Student: The target is a polymerase nucleotidyl transferase domain-containing protein from Chlorobaculum, and the binder is an 82-residue minibinder.

Target sequence: MNIEDHLDKLNEACKRFNIRRLYLVGSFASGKNTEKSDVDFLVSFNDLSTDGIADRYFGFLDFLKEELHEDVDLIEESAIKNPFFRNSINRNRKLIYG

Starting design: GDEEVEEAVELVEELIEAFKEGSEEYSDEELEELAELIKDLLEENGFEGKIRRRKGRLIILFIDKNGKLAYVFRAKFKMKKQ

The predicted pose of the binder on its target:
Amino acid sequence: MNIEDHLDKLNEACKRFNIRRLYLVGSFASGKNTEKSDVDFLVSFNDLSTDGIADRYFGFLDFLKEELHEDVDLIEESAIKNPFFRNSINRNRKLIYG
Amino acid sequence: GDEEVEEAVELVEELIEAFKEGSEEYSDEELEELAELIKDLLEENGFEGKIRRRKGRLIILFIDKNGKLAYVFRAKFKMKKQ
Repeated sequence: MNIEDHLDKLNEACKRFNIRRLYLVGSFASGKNTEKSDVDFLVSFNDLSTDGIADRYFGFLDFLKEELHEDVDLIEESAIKNPFFRNSINRNRKLIYG
Repeated sequence: GDEEVEEAVELVEELIEAFKEGSEEYSDEELEELAELIKDLLEENGFEGKIRRRKGRLIILFIDKNGKLAYVFRAKFKMKKQ
């Protein structure tokens, strides 16, 4: 899977789900991915809440899995509580939208 | 704050651990009951719980009183054979 083949649809979906920012993170961002790797994303949502956060989270997660045909881990920025994990994620992130 | 989230996470962990005692496999009905218990537990502790289940996989969103996503909890269960 090559993320660059999906950028147009990813950007369209980010607009649809009212996403503030999306990064590719983890092994796919660093280029160390294997056949068994999940595709990891770091997301933040706009605070405007005409749609509930749950519908946006789950809807976007479903879109990612369907579009990429991969297992996806969708990490929400404000929900990260471990500072070591946060620092690890931020080292090799690639901006997709925002 | 963060202490309230950590306490809620611990309570959900304890509930799931208790639910897993004595069983290795679960039905759809059992996991729907667990999901309702988790929602009730989160509401008692100041959060709205939104849960998505796909067979034995649960994703639990802890939503705070401001409507913001405070935590994402993931759990896996082995399903009973059909």

How does the binder sit?

Tutor: It lays its strands across a target helix. All structures and outcomes here are computed by a model, not measured. Binder Lys50, Arg52, Ile59, Leu61, Ile63, Leu69 and Val72 cover a largely hydrophobic patch formed by target Ile53, Ala54, Tyr57 and Phe58. Around it, binder Arg52 and Arg54 form salt bridges with target Asp62, binder Arg74 with target Asp73, and binder Asp2 with target Lys81.

Student: The first step combines p.Arg52His and p.Leu69Ala. Binder Arg52, on the first strand, lies against target Phe58 and pairs with Asp62, close to the like-charged Lys65. Binder Leu69, in a loop, touches target Tyr57 and Glu76 and makes a backbone hydrogen bond to Ser78. What happens?

Tutor: The pair ranks far worse than the starting design, our baseline. His52 keeps Phe58 but loses the salt bridge, Ala69 no longer reaches Tyr57, and binder Ile63 leaves target Ile53. Either edit could be responsible.

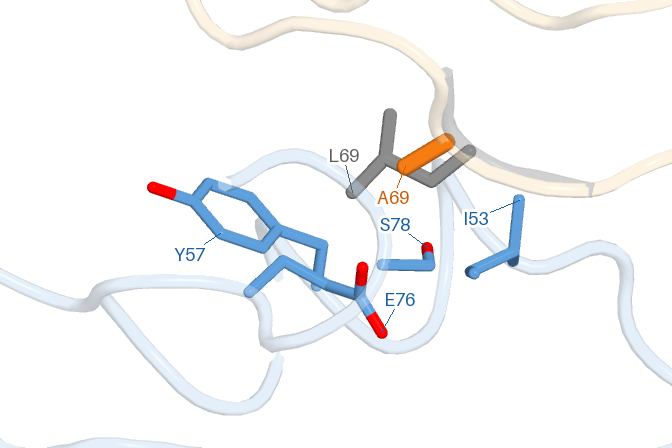
The p.Leu69Ala edit near target Ile53, Tyr57, Glu76 and Ser78, with the old side chain gray, the new one orange and target residues blue. Throughout, dashed lines are the polar contacts of just the one model drawn; the text follows the consensus of the predictions, so the two can differ.

Student: What about p.Leu69Phe alone, putting a ring beside target Tyr57 and Glu76?

Tutor: That ranks worse. Phe69 also reaches target Phe45 and Ile53, but the hydrogen bond to Ser78 goes, as do binder Ile63's contact with Ile53 and binder Val72's with Tyr57. The ring probably pushes the loop out of position.

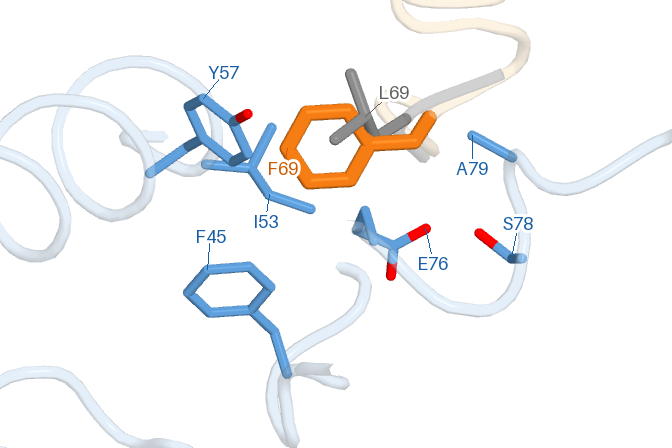
The p.Leu69Phe edit with target Phe45, Ile53, Tyr57, Glu76 and Ser78.

Student: And p.Leu69Thr, a small polar residue in place of that same leucine?

Tutor: It ranks far worse. Thr69 keeps the Ser78 bond and adds a hydrogen bond to target Glu76, but it loses Tyr57, and binder Ile63 and Val72 again lose their contacts. The polar gain seems poor compensation for the hydrophobic packing.

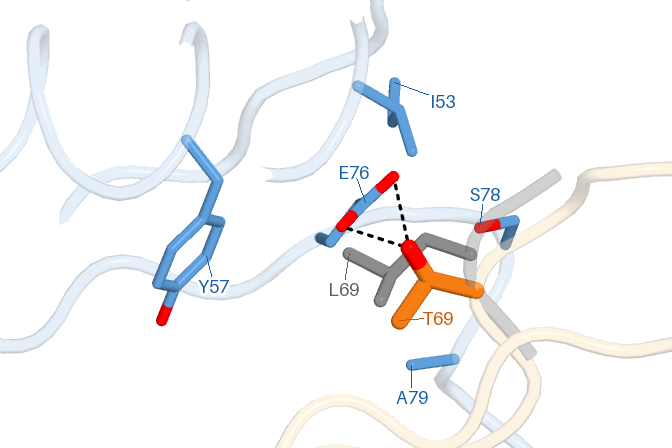
The p.Leu69Thr edit with target Ile53, Tyr57, Glu76 and Ser78.

Student: Binder Leu61, on the second strand, nestles among target Ala54, Tyr57 and Phe58. How does p.Leu61Phe fare?

Tutor: Far worse than the baseline. The model cannot place this binder with confidence, so there are no new contacts to trust. A rigid ring may simply not fit between the target's own aromatic residues.

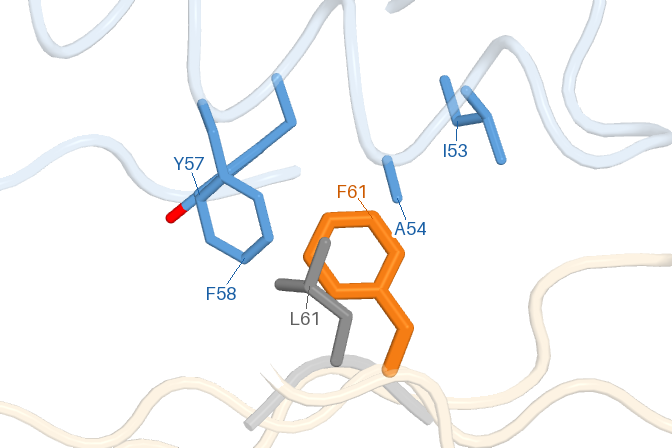
The p.Leu61Phe edit with target Ala54, Tyr57 and Phe58.

Student: Next is p.Arg52Lys, where the arginine touches target Phe58 and Asp62 and sits near Lys65.

Tutor: The ranking is about the same. Lys52 keeps the Phe58 contact and the Asp62 salt bridge, apparently doing much the same job. The close approach to Lys65 disappears without evident benefit, and Arg52 stays.

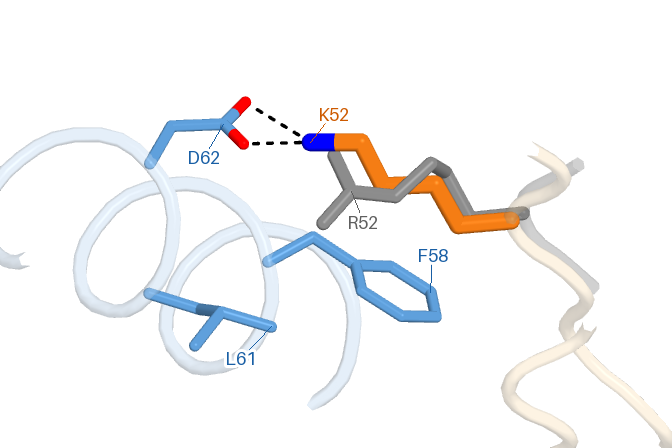
The p.Arg52Lys edit with target Phe58, Leu61 and Asp62.

Student: Binder Lys68, in the loop, only grazes target Asp47. What does p.Lys68Glu do?

Tutor: It ranks worse. Glu68 finds no steady partner, although binder Leu69 gains a contact with target Ile53. Swapping a positive charge for a negative one near an aspartate plausibly turns weak attraction into repulsion.

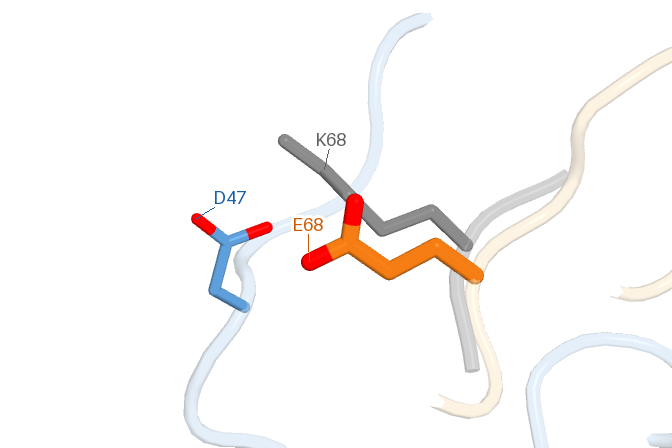
The p.Lys68Glu edit with target Asp47.

Student: Binder Ile59, on the second strand, rests against target Phe58. How about p.Ile59Met?

Tutor: There is no real change in rank. Met59 spreads over target Tyr57, Phe58 and Leu61, but the cost of ordering its flexible side chain may offset that reach. The edit is not kept.

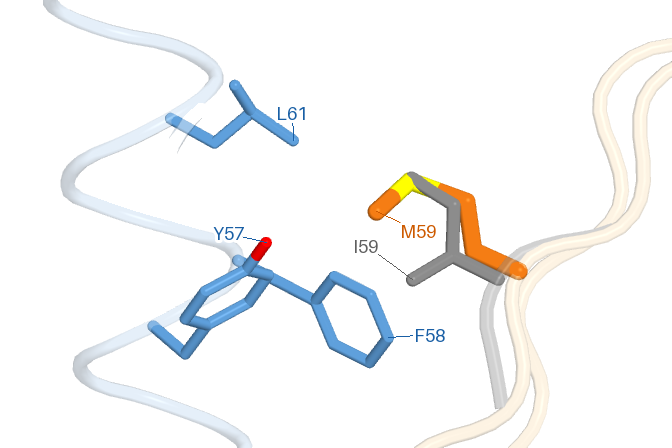
The p.Ile59Met edit with target Tyr57, Phe58 and Leu61.

Student: And p.Ile59Val, shortening the side chain that meets Phe58?

Tutor: This one ranks worse. Val59 still touches Phe58, so the contacts alone don't explain it. With a methyl group less, it may fill the space less snugly.

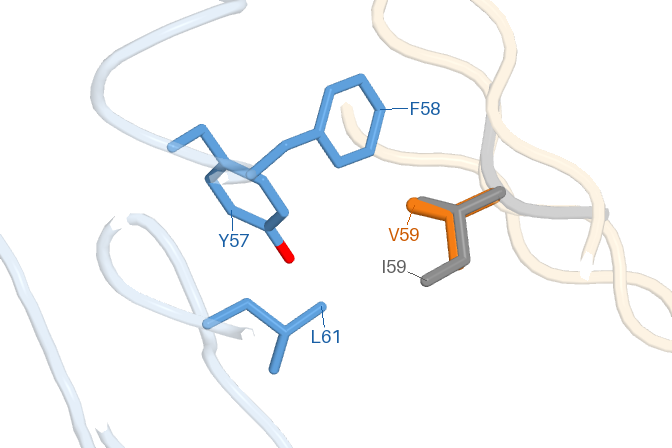
The p.Ile59Val edit with target Tyr57, Phe58 and Leu61.

Student: On the third strand, binder Arg74 pairs with target Asp73 and hydrogen bonds to Tyr57 and the backbone of Leu74. What comes of p.Arg74Met?

Tutor: A design that ranks worse. Met74 merely brushes target Tyr57 and Leu74. It has length, but lacks the charged, hydrogen-donating tip that this polar spot appears to need.

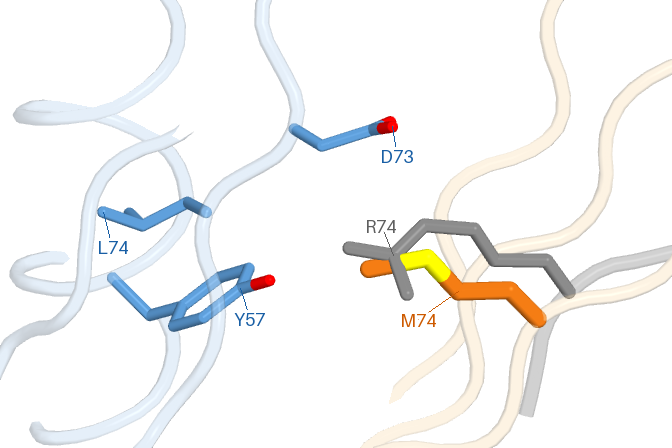
The p.Arg74Met edit with target Tyr57, Asp73 and Leu74.

Student: Binder Ala70, on the same strand, has only marginal contact with target Ala79 and Lys81. Does p.Ala70Ser matter?

Tutor: It ranks level with the baseline. Ser70 shows a backbone hydrogen bond to Lys81, but such a bond needs no particular side chain, so the hydroxyl probably adds little. Ala70 remains.

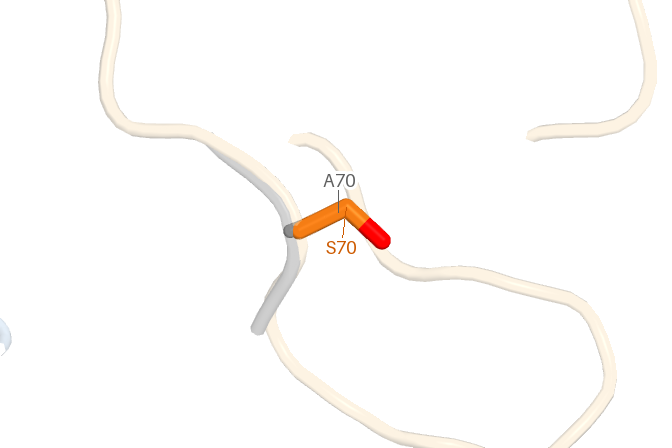
The p.Ala70Ser edit, with no target residue near enough to be drawn.

Student: Now p.Leu69Ile, again replacing the leucine that touches target Tyr57 and Glu76 and bonds to Ser78.

Tutor: It ranks better and becomes the baseline. Ile69 keeps all those contacts and adds target Ile53, which binder Ile63 gives up. Isoleucine seems to offer the hydrophobic bulk that alanine and threonine lack, in a shape that preserves the backbone bond phenylalanine loses.

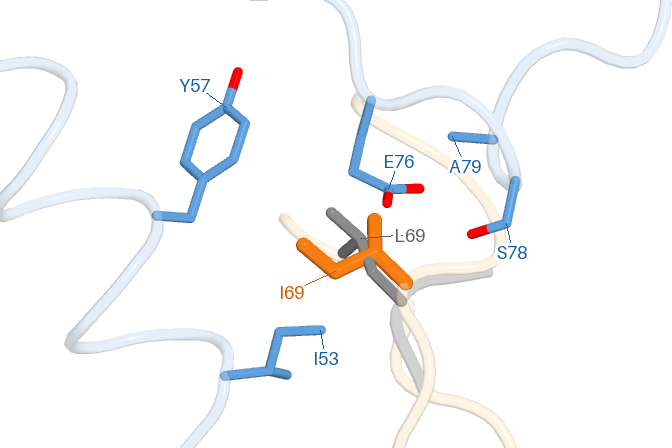
The p.Leu69Ile edit with target Ile53, Tyr57, Glu76 and Ser78.

Student: The next step pairs p.Lys50Arg with p.Arg52Val on the first strand. Binder Lys50 lies against target Ala54, while Arg52 meets target Phe58 and Asp62.

Tutor: Together they rank worse. Arg50 keeps Ala54 and gains a salt bridge with target Asp55, while Val52 keeps Phe58 but cannot bond to Asp62. That loss may outweigh the gain, though the step does not separate the edits.

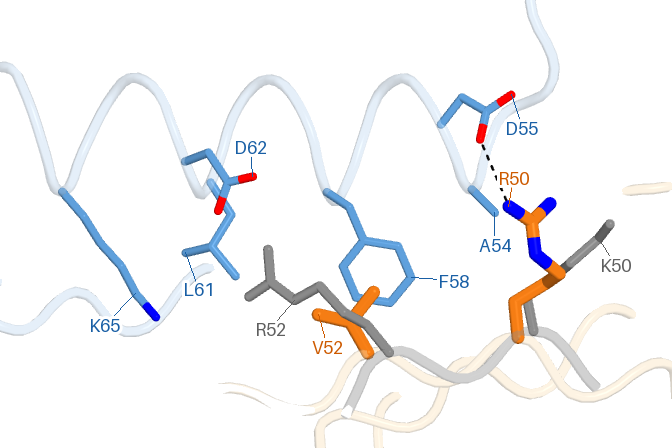
The p.Lys50Arg and p.Arg52Val edits with target Ala54, Asp55, Phe58 and Asp62.

Student: With Ile69 in place, what does p.Ile59Met do to the residue beside target Phe58?

Tutor: Again the rank holds steady. Met59 reaches target Tyr57, Phe58 and Leu61, while binder Arg74 loses its hydrogen bonds to target Tyr57 and Leu74. Gains and losses may cancel, and Ile59 stays.

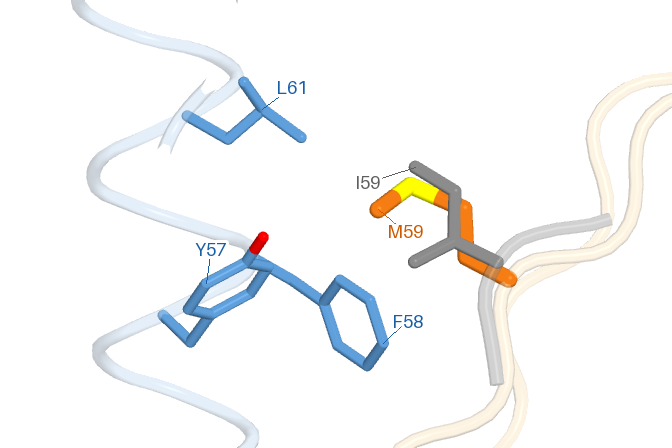
The p.Ile59Met edit in the Ile69 design, with target Tyr57, Phe58 and Leu61.

Student: What about p.Leu61Tyr, at the leucine among target Ala54, Tyr57 and Phe58?

Tutor: It ranks far worse, and no reliable binding arrangement emerges. Tyrosine fares like phenylalanine, which strengthens the inference that this site has no room for a ring.

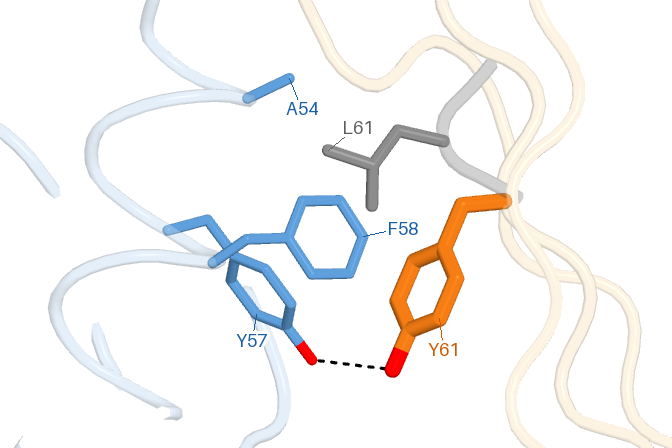
The p.Leu61Tyr edit with target Ala54, Tyr57 and Phe58.

Student: Then p.Arg52Gln takes the charge off the residue that touches target Phe58 and pairs with Asp62.

Tutor: The design ranks better, and Gln52 joins Ile69 in the baseline. It keeps Phe58 and now hydrogen bonds to Asp62, although binder Arg74 loses its bond to Tyr57. A neutral amide may suit a spot near both Asp62 and the positive Lys65. This fits the earlier steps, where lysine holds Asp62 and ties, while the designs with histidine or valine lose it and fall.

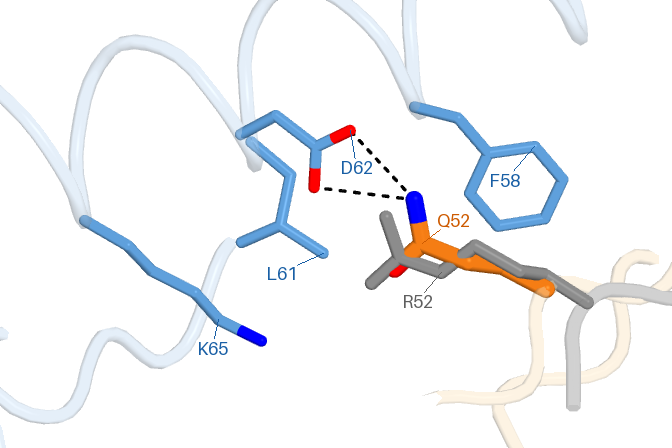
The p.Arg52Gln edit with target Phe58, Asp62 and Lys65.

Student: In this baseline, binder Arg74 still forms its salt bridge with target Asp73. How does p.Arg74Leu do?

Tutor: It ranks far worse. Leu74 makes no lasting contact with the target. As with methionine, a nonpolar side chain presumably leaves Asp73 without a partner and offers little in return.

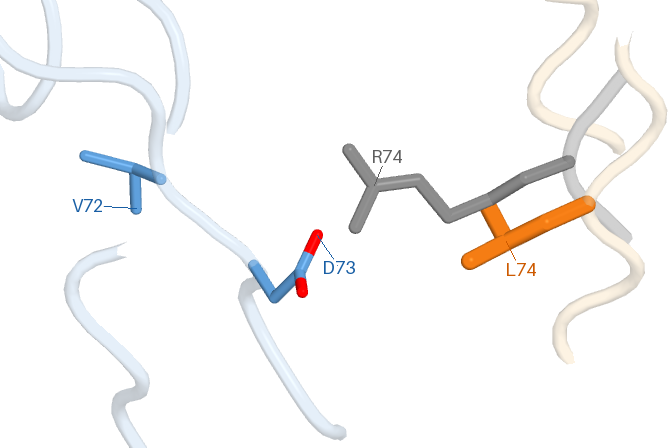
The p.Arg74Leu edit with target Val72 and Asp73.

Student: Binder Gly67, in the loop, just skims target Ile53. What about p.Gly67Thr?

Tutor: That ranks far worse, with the binder's placement left uncertain. So light a contact doesn't explain it. Glycine may allow a backbone turn that threonine resists, or there may be no space for a side chain.

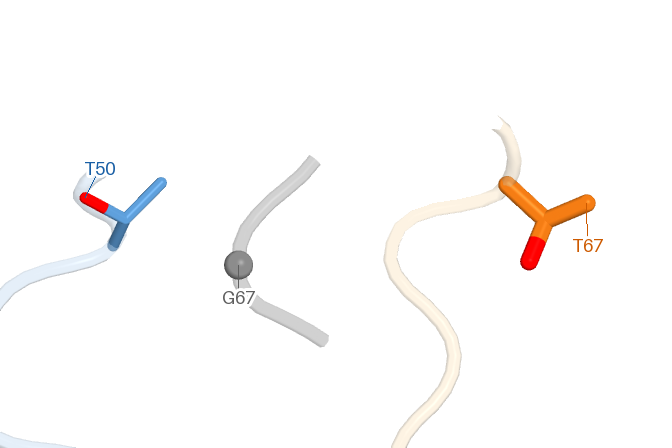
The p.Gly67Thr variant laid onto the earlier design's pose, with target Thr50.

Student: Next come p.Glu6Met and p.Val72Ile. Binder Glu6, in the first helix, has no steady target contact, and Val72, on the third strand, touches target Tyr57.

Tutor: The combination ranks better, so both edits enter the baseline. Met6 lies along target Lys81, and Ile72 keeps Tyr57 while extending to Glu76 and Ala79. Both plausibly bury more nonpolar surface, including the hydrocarbon stems of charged residues, but neither can be credited alone.

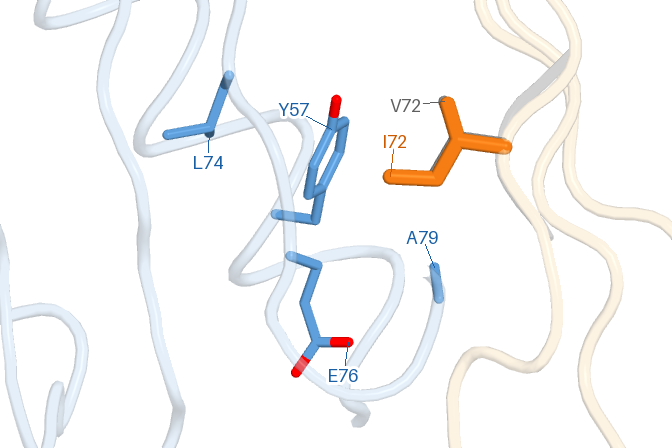
The p.Val72Ile edit with target Tyr57, Leu74, Glu76 and Ala79.

Student: And p.Lys50Ala with p.Arg54His? On the first strand, binder Lys50 touches target Ala54, and Arg54 pairs with target Asp62.

Tutor: The ranking hardly moves, and neither is kept. Ala50 only brushes target Ala54 and Phe58, His54 has no steady contact, and binder Ile63 regains target Ile53. The lost contacts may be dispensable while Gln52 is there for Asp62, or the regained one may compensate.

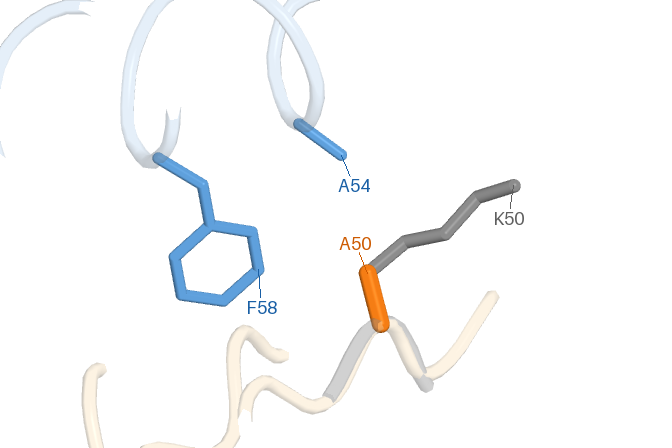
The p.Lys50Ala edit with target Ala54 and Phe58.

Student: Which design comes out best overall?

Tutor: The one carrying p.Glu6Met, p.Arg52Gln, p.Leu69Ile and p.Val72Ile. It ranks far better than the start, and its predicted interface is confident.

Final design: GDEEVMEAVELVEELIEAFKEGSEEYSDEELEELAELIKDLLEENGFEGKIQRRKGRLIILFIDKNGKIAYIFRAKFKMKKQ

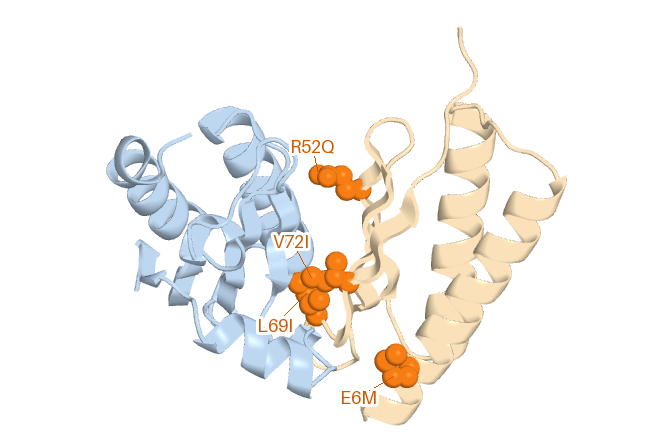
The whole final complex, with the target pale blue, the binder pale orange and side chains that differ from the start as orange spheres.

Student: So what does this target want from a binder?

Tutor: The predictions favor well-fitted aliphatic side chains over target Ile53, Ala54, Tyr57 and Phe58. That means leucine at binder position 61, isoleucine or methionine at 59, and isoleucine at 69 with its backbone bond to target Ser78 intact. Binder Ile72 and Met6, favored as a pair, extend the cover toward target Ala79 and Lys81.

Around that patch, they favor polar partners for the target's aspartates: binder Gln52 for Asp62, Arg74 for Asp73, and Lys68, which forms a salt bridge in the final design, for Asp47. Binder Lys50 and Arg54 look more negotiable.

They disfavor rings at binder positions 61 and 69, smaller side chains at 59 and 69, nonpolar ones at 74, glutamate at 68 and threonine in place of Gly67. Extra contacts appear to help only when the existing fit survives them.